# Antibody Fv design against UPF0102 protein GX907_04390

The target is UPF0102 protein GX907_04390 from a Clostridiaceae bacterium.

Target sequence: MSDGELSKRELGRYIEDQAIEILNQRGYILIQRNWWLRSYGEIDIIMAKDQVVCFVEVRGRRMATCTDIYGGAAASLSAEKRRRLRNLATVWLRRNRPDATAELLAFAAEHDSSGRIVNWELIPIM

Starting Fv, with heavy (HC) and light (LC) chains each numbered sequentially: VH: EVQLVQSGAEVKKPGASVKVSCKASGYPFNFLFSHWVRQAPGQGLEWMGRINTEDGETNYAQKFQGRVTMTRDTSISTAYMELSRLRSDDTAVYYCARFQLRYWGQGTLVTVSS VL: QSVLTQPPSVSEAPRQRVTISCSGSSSEFRWMTVHWYQQLPGKAPKLLIYYDNERAAGVSDRFSGSKSGTSASLAISGLQSEDEADYYCAAQMFKSQEWVFGGGTKLTVL

Backbone model:
Amino acid sequence: MSDGELSKRELGRYIEDQAIEILNQRGYILIQRNWWLRSYGEIDIIMAKDQVVCFVEVRGRRMATCTDIYGGAAASLSAEKRRRLRNLATVWLRRNRPDATAELLAFAAEHDSSGRIVNWELIPIM
Amino acid sequence: EVQLVQSGAEVKKPGASVKVSCKASGYPFNFLFSHWVRQAPGQGLEWMGRINTEDGETNYAQKFQGRVTMTRDTSISTAYMELSRLRSDDTAVYYCARFQLRYWGQGTLVTVSS
Amino acid sequence: QSVLTQPPSVSEAPRQRVTISCSGSSSEFRWMTVHWYQQLPGKAPKLLIYYDNERAAGVSDRFSGSKSGTSASLAISGLQSEDEADYYCAAQMFKSQEWVFGGGTKLTVL
């Protein structure tokens, strides 16, 4: 268990915890975290507001320059990853909330060297 | 490192008001809710409400609606809780907490006695 | 009428394992994540477990959490005298977004 991997894992968790707090300020409540479906993948964060279930992919970038704060984090989801996330969300909804509306979102964050989020955006995943 | 430092103990008479402060350091003040939780002597924890430190929006527990006012001063990273029309059963330790109740202040004893 | 119900006390011998339950009475419980706090006498609460099963930084792996559809549990293994404390579960209600605490459980290590 290397020190570098623990530090990276701890940073990722801290960024996710902040994303959850920010979304909570928008009225979302955390339902479940790190839901895994064998052979298909994982959903990082599942939150809800009213009858909408929000499946959130957290994307973080460390600020090195200010050349592309906004577009860089949002632009990196592949069509294949988007399709897998949609399939996972469909399975989760049918098992847990078949009557709910789904939203798939990317939480695109820029953070400083200590992992504090300094800028963020919610971007629909279609 | 995140720190929440609260104002000192207070003694009040019934019918008065009390205002407790909570100064935050080591974390961006404007991102998180500031919560207030109280604990009467020998009793459990009771959530009173929260304020969004960025826009000032509040959500109060129904029990305290109409008696509690939560405010903040972003220039000094400080949140406030004011409880009015005090009665003896408001005697408690009042805590501030942040980051979905992860970080807690040291508590402020408020004693309400005639 | 508590939304989250805990036993008032539990006891167990040193080095053994104890569980503390937190039962949700609301139909909202499946939408809620549960947090666990330790409170030593005269001290502020200390976060142990958040989001059902995540251990807070610096908390011993003797502490673990789990949740099912109607109940959550805090487990403490290898009990030590220092574990004698009050333990609280907490969660955020879905509709009102209010936070609620269980009534607390006093742990005695005999």

Every structure and binding outcome here is computed, not measured.

## Step 1: HC L32F + LC E54D

Predicted engagement of the target intensifies with HC L32F + LC E54D. In CDR-H1, the larger phenylalanine keeps the leucine's contact with target E21 and also reaches I22. In CDR-L2, the shorter aspartate pairs with both R13 and R33 of the target, where glutamate reaches only R13. Extra nonpolar contact and a second salt bridge could each contribute. Both edits carry forward into the incumbent, the best design so far.

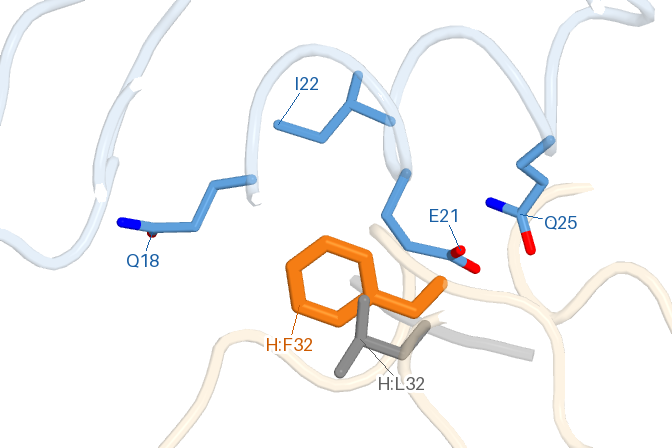
HC L32F near target Q18, E21, I22 and Q25, with the old side chain gray, the new one orange and target residues blue. Each close-up shows one of several predicted models, with close polar atoms joined by dashes; the discussion ignores those that don't recur across predictions.

## Step 2: HC F32H + LC F94W

For HC F32H + LC F94W, the predicted verdict is an impaired binder. The more polar histidine loses target I22, though it gains a backbone hydrogen bond to Q25. In CDR-L3, the bulkier tryptophan keeps target I31 and A48 but loses I29. Each edit gives up a hydrophobic contact, so either may be responsible. The incumbent stays.

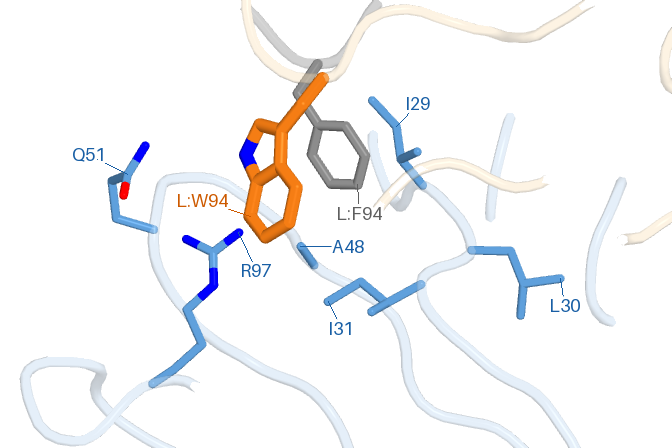
LC F94W near target I29, L30, I31 and A48.

## Step 3: HC E54D + HC Q100L

HC E54D + HC Q100L strengthens the modelled interaction with the target. In CDR-H2, the aspartate gives up a salt bridge with target R26 and only grazes Q25. In CDR-H3, leucine lies against target E21 and makes the same backbone hydrogen bond as glutamine. These contacts do not explain the gain. Both edits join the incumbent.

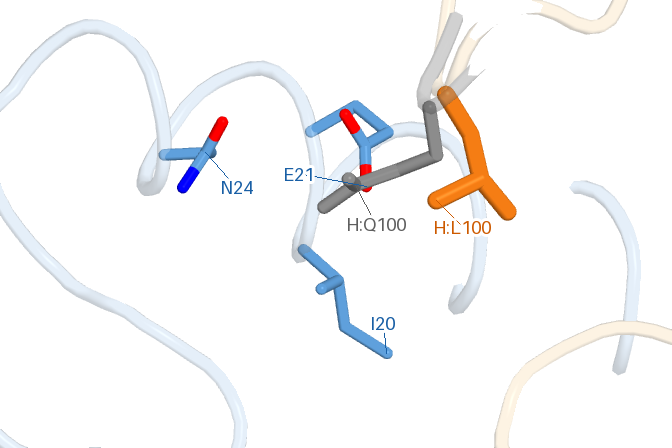
HC Q100L near target I20, E21 and N24.

## Step 4: HC N30P + LC Q92R

Given HC N30P + LC Q92R, expected binding is greatly diminished. The proline preserves a backbone hydrogen bond to target Q25. The CDR-L3 arginine still hydrogen-bonds to target N24 but loses glutamine's contact with I29. So small a change in contacts hardly accounts for the drop. Proline may strain CDR-H1, or a long, charged side chain may fit poorly beside I29. Neither edit is kept.

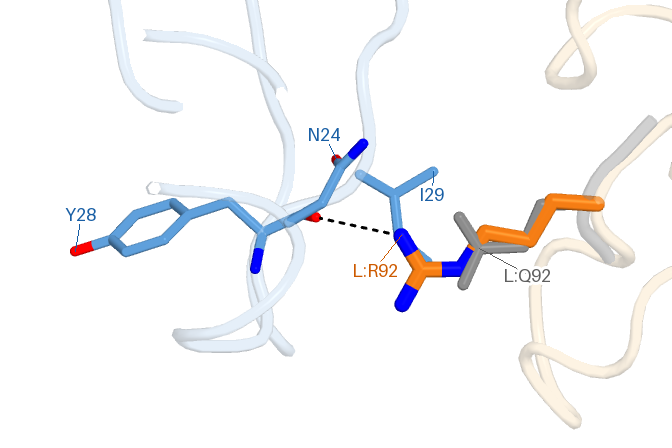
LC Q92R near target N24, Y28 and I29.

## Step 5: HC Y27F + LC Q97E

HC Y27F + LC Q97E neither helps nor hurts predicted binding appreciably. Removing the CDR-H1 hydroxyl ends a hydrogen bond to target Y14, but the ring now rests against Y14 and Q18 as well as R116. The CDR-L3 glutamate settles against target I29, which glutamine only brushes. The hydrogen bond seems replaceable, and the incumbent stands.

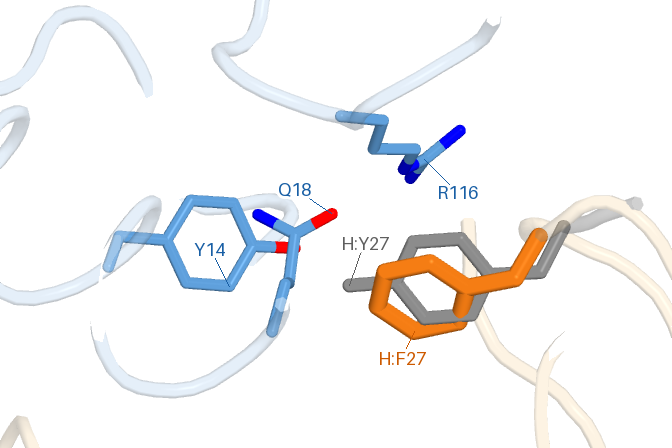
HC Y27F near target Y14, Q18 and R116.

## Step 6: HC F99G + HC L100T

Modelled engagement grows stronger with HC F99G + HC L100T. Glycine removes a CDR-H3 ring that covers target D17, Q18 and E21. Threonine contacts target E21 and N24, without leucine's backbone hydrogen bond.

Nearby, HC R98 gains a salt bridge with target E21, and HC R102 comes to lie against D17. HC P28 also takes over the contact with target R116 from HC Y27. Smaller side chains plausibly let the loop bring its arginines closer to this acidic stretch of helix. Both edits carry forward.

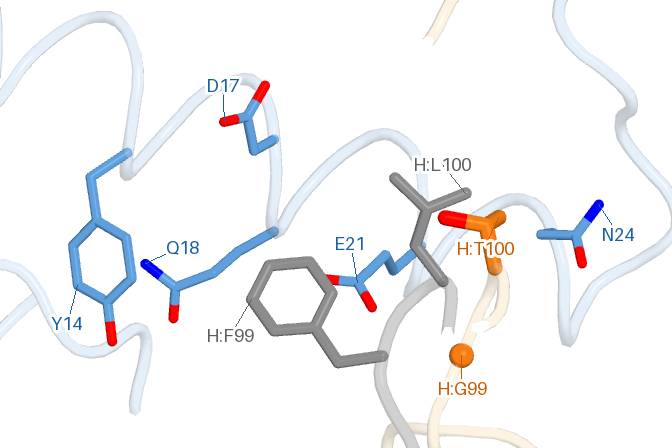
HC F99G + HC L100T near target Y14, D17, Q18, E21 and N24.

## Step 7: HC P28I + HC R102F

The predicted verdict on HC P28I + HC R102F is a roughly equivalent binder. Isoleucine leaves target R116 and only skims I117 and V118. Phenylalanine keeps the contact with target E21 but loses D17, salt bridge included. That charge pair therefore looks dispensable, at least in this combination. The incumbent is retained.

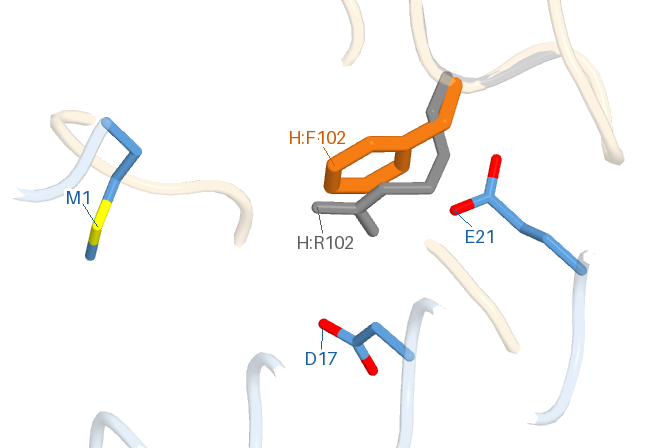
HC R102F near target M1, D17 and E21.

## Step 8: HC R98K + LC Q97R

HC R98K + LC Q97R leaves the modelled interaction about where it is. Lysine preserves the salt bridge with target E21, suggesting that either positive side chain serves. The LC arginine, replacing a glutamine that makes little contact, hydrogen-bonds to the backbone of target G27 and pairs with D50. Such bonds may earn little when water competes for them. Neither edit is adopted.

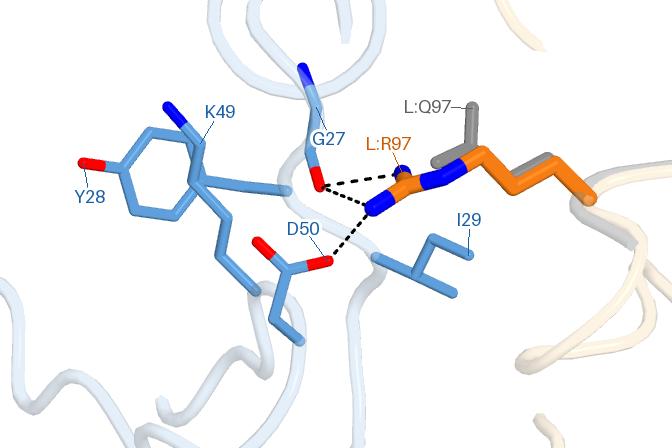
LC Q97R near target G27, I29, K49 and D50.

## Step 9: HC P28N + HC Y103F

With HC P28N + HC Y103F, expected binding is essentially unaltered. Asparagine trades proline's contact with target R116 for a hydrogen bond to the I117 backbone. The ring at HC 103 is marginal either way, brushing target Y14 before and E21 after. Both positions appear permissive, and the incumbent stays.

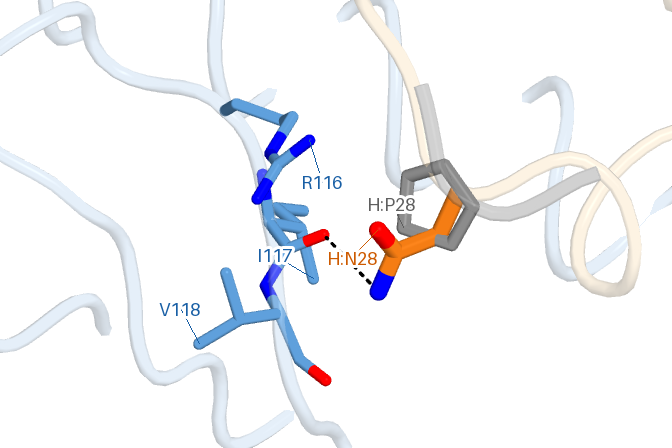
HC P28N near target R116, I117 and V118.

## Step 10: HC T53Y + HC R102K

HC T53Y + HC R102K hurts predicted binding severely. The CDR-H2 threonine holds target Q25 through both backbone and side-chain hydrogen bonds, and tyrosine makes neither. Lysine loses the arginine's contacts with target D17 and E21 and finds no steady partner. CDR-H1 also slips away from target R116, I117 and V118.

Since step 7 tolerates losing the D17 salt bridge, a bulky ring beside Q25 is the likelier cause, though the lysine may contribute. Both edits are dropped.

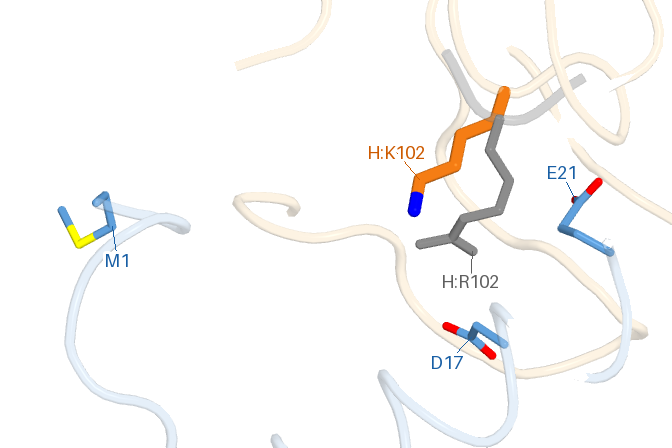
HC R102K near target M1, D17 and E21.

## Step 11: HC F33I + HC T53S

Predicted engagement persists almost unchanged with HC F33I + HC T53S. In CDR-H1, isoleucine loses target N24 but still touches Q25 and keeps the backbone hydrogen bond to it. Serine keeps its own backbone bond to Q25 while losing threonine's side-chain bond. Together with step 10, this suggests that small size and backbone placement matter most at HC 53. The incumbent stands.

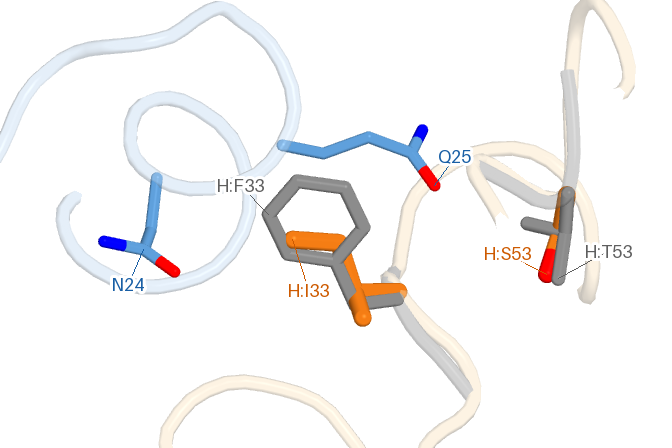
HC F33I + HC T53S near target N24 and Q25.

## Step 12: HC F32G + HC I51T

For HC F32G + HC I51T, the modelled verdict is a weaker binder. Glycine removes the ring lying across target Q18, E21 and I22, and makes only a backbone hydrogen bond to Q25. HC F31 shifts onto Q18 and E21, abandoning target I117 and V118. The CDR-H2 threonine loses only a faint contact with Q25. A rearranged CDR-H1 is the more evident explanation, although the threonine could disturb the Fv's own packing. Neither edit is kept.

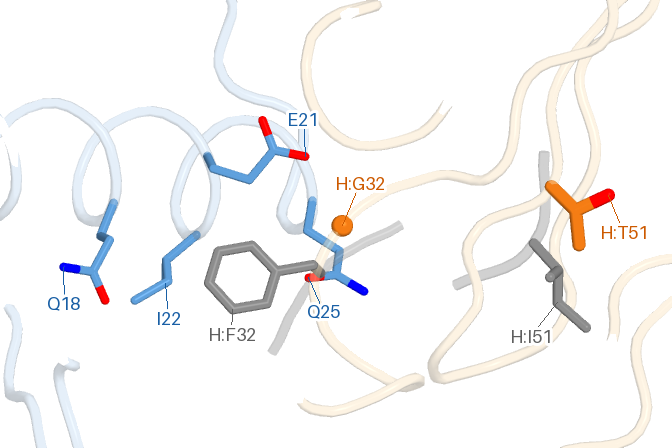
HC F32G + HC I51T near target Q18, E21, I22 and Q25.

## Step 13: HC N30Y + LC Y51D

HC N30Y + LC Y51D makes little difference to the predicted interaction. The HC tyrosine keeps the backbone hydrogen bond to target Q25. In CDR-L2, aspartate loses target I20, retains L30 and forms a salt bridge with R33, but it also sits near the like charge of D17. Attraction and repulsion may roughly cancel. The incumbent remains.

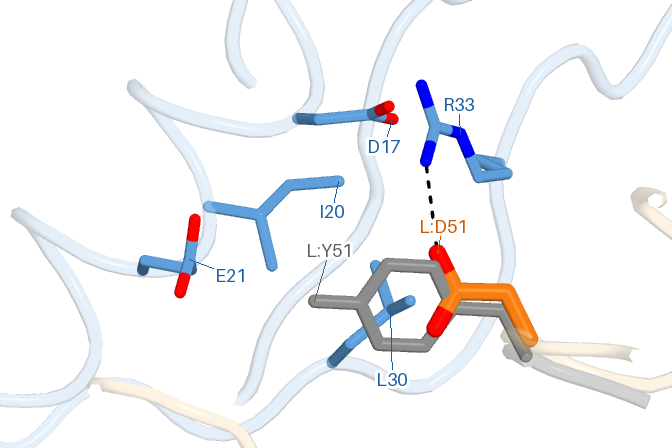
LC Y51D near target D17, I20, L30 and R33.

## Step 14: HC F31L + HC F32L

Given HC F31L + HC F32L, the model expects much the same binding. HC L31 keeps target I22 but loses I117, V118, W120 and the backbone bond to Q25, while HC L32 touches only E21. The CDR-H3 salt bridges to target D17 and E21 also disappear.

HC Y27 gains contacts with target Q18 and R116, which may compensate, but the contacts do not fully explain such tolerance. The result cautions against crediting step 1 to the phenylalanine alone. The incumbent stays.

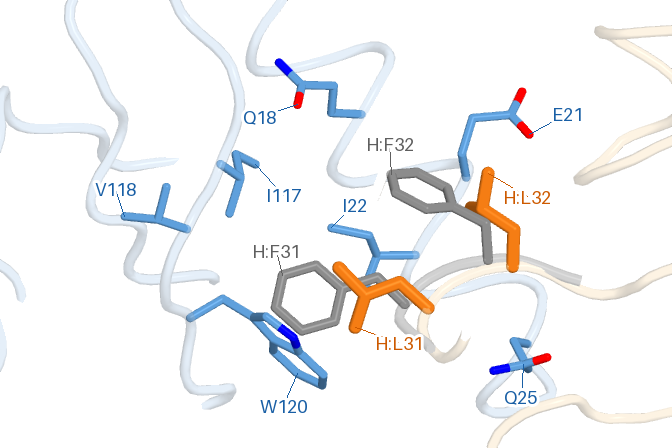
HC F31L + HC F32L near target Q18, E21, I22, I117, V118 and W120.

## Step 15: HC N30D + LC Y51F

HC N30D + LC Y51F neither improves nor harms modelled binding to any clear degree. Aspartate keeps the backbone hydrogen bond to target Q25. Phenylalanine covers target I20, L30 and R33 just as tyrosine does, so the hydroxyl appears unnecessary. Neither edit is adopted.

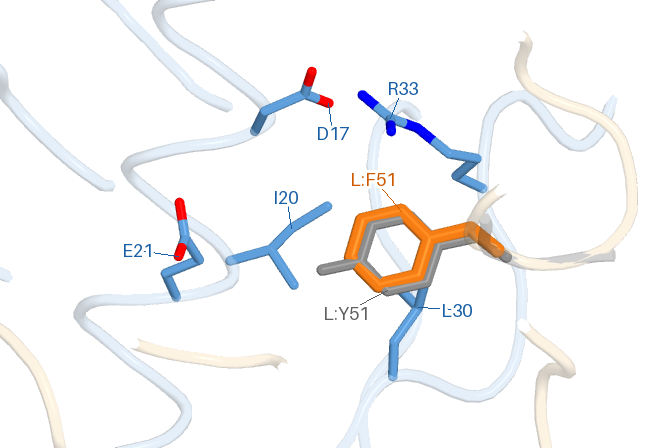
LC Y51F near target D17, I20, L30 and R33.

## The final design

The best design is the incumbent from step 6, with a confidently modelled interface and predicted binding far better than the start. It carries HC L32F + HC E54D + HC F99G + HC Q100T + LC E54D. In its final model, HC D54 does pair with target R26, while LC D54 pairs only with R33, so individual salt bridges deserve caution.

Final sequence: VH: EVQLVQSGAEVKKPGASVKVSCKASGYPFNFFFSHWVRQAPGQGLEWMGRINTDDGETNYAQKFQGRVTMTRDTSISTAYMELSRLRSDDTAVYYCARGTLRYWGQGTLVTVSS VL: QSVLTQPPSVSEAPRQRVTISCSGSSSEFRWMTVHWYQQLPGKAPKLLIYYDNDRAAGVSDRFSGSKSGTSASLAISGLQSEDEADYYCAAQMFKSQEWVFGGGTKLTVL

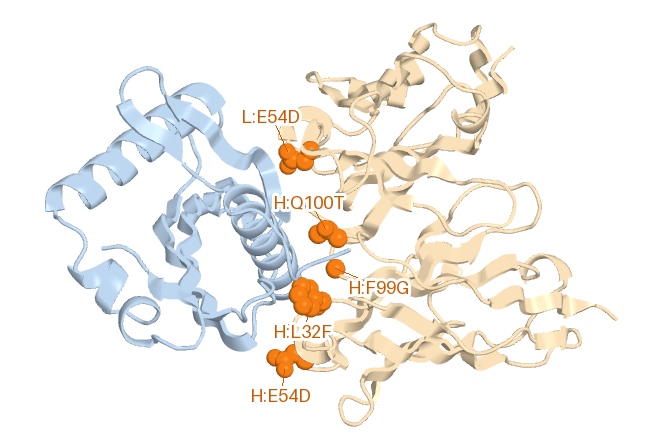
The whole final complex, with the target pale blue, the binder pale orange and side chains that differ from the start as orange spheres.

## What this target wants

The predictions favor a binder that follows the target helix from D17 to R26. Target Q25 is the hub, hydrogen-bonded by the backbones of HC 30, 31, 33 and 53. They favor a small threonine or serine at HC 53 and hydrophobic side chains at HC 31 to 33, where phenylalanines make the widest contacts but leucine or isoleucine can serve.

Opposite target D17 and E21, they favor glycine and threonine at HC 99 and 100, flanked by arginines, although lysine at HC 98 and phenylalanine at HC 102 are tolerated. On the light chain, the favored arrangement has LC D54 near target R33, LC Y50 against D17, LC Q92 bonded to N24, and LC F94 over I29, I31 and A48. LC 51 accepts either tyrosine or phenylalanine over target I20 and L30, and even aspartate. Extra polar contacts from HC 28 or LC 97 bring no predicted gain.

The combinations most strongly disfavored are HC N30P + LC Q92R and HC T53Y + HC R102K. Glycine or histidine at HC 32 also warrants avoiding, as do their partner edits HC I51T and LC F94W. Because every edit comes in a pair, these preferences for single positions remain inferences.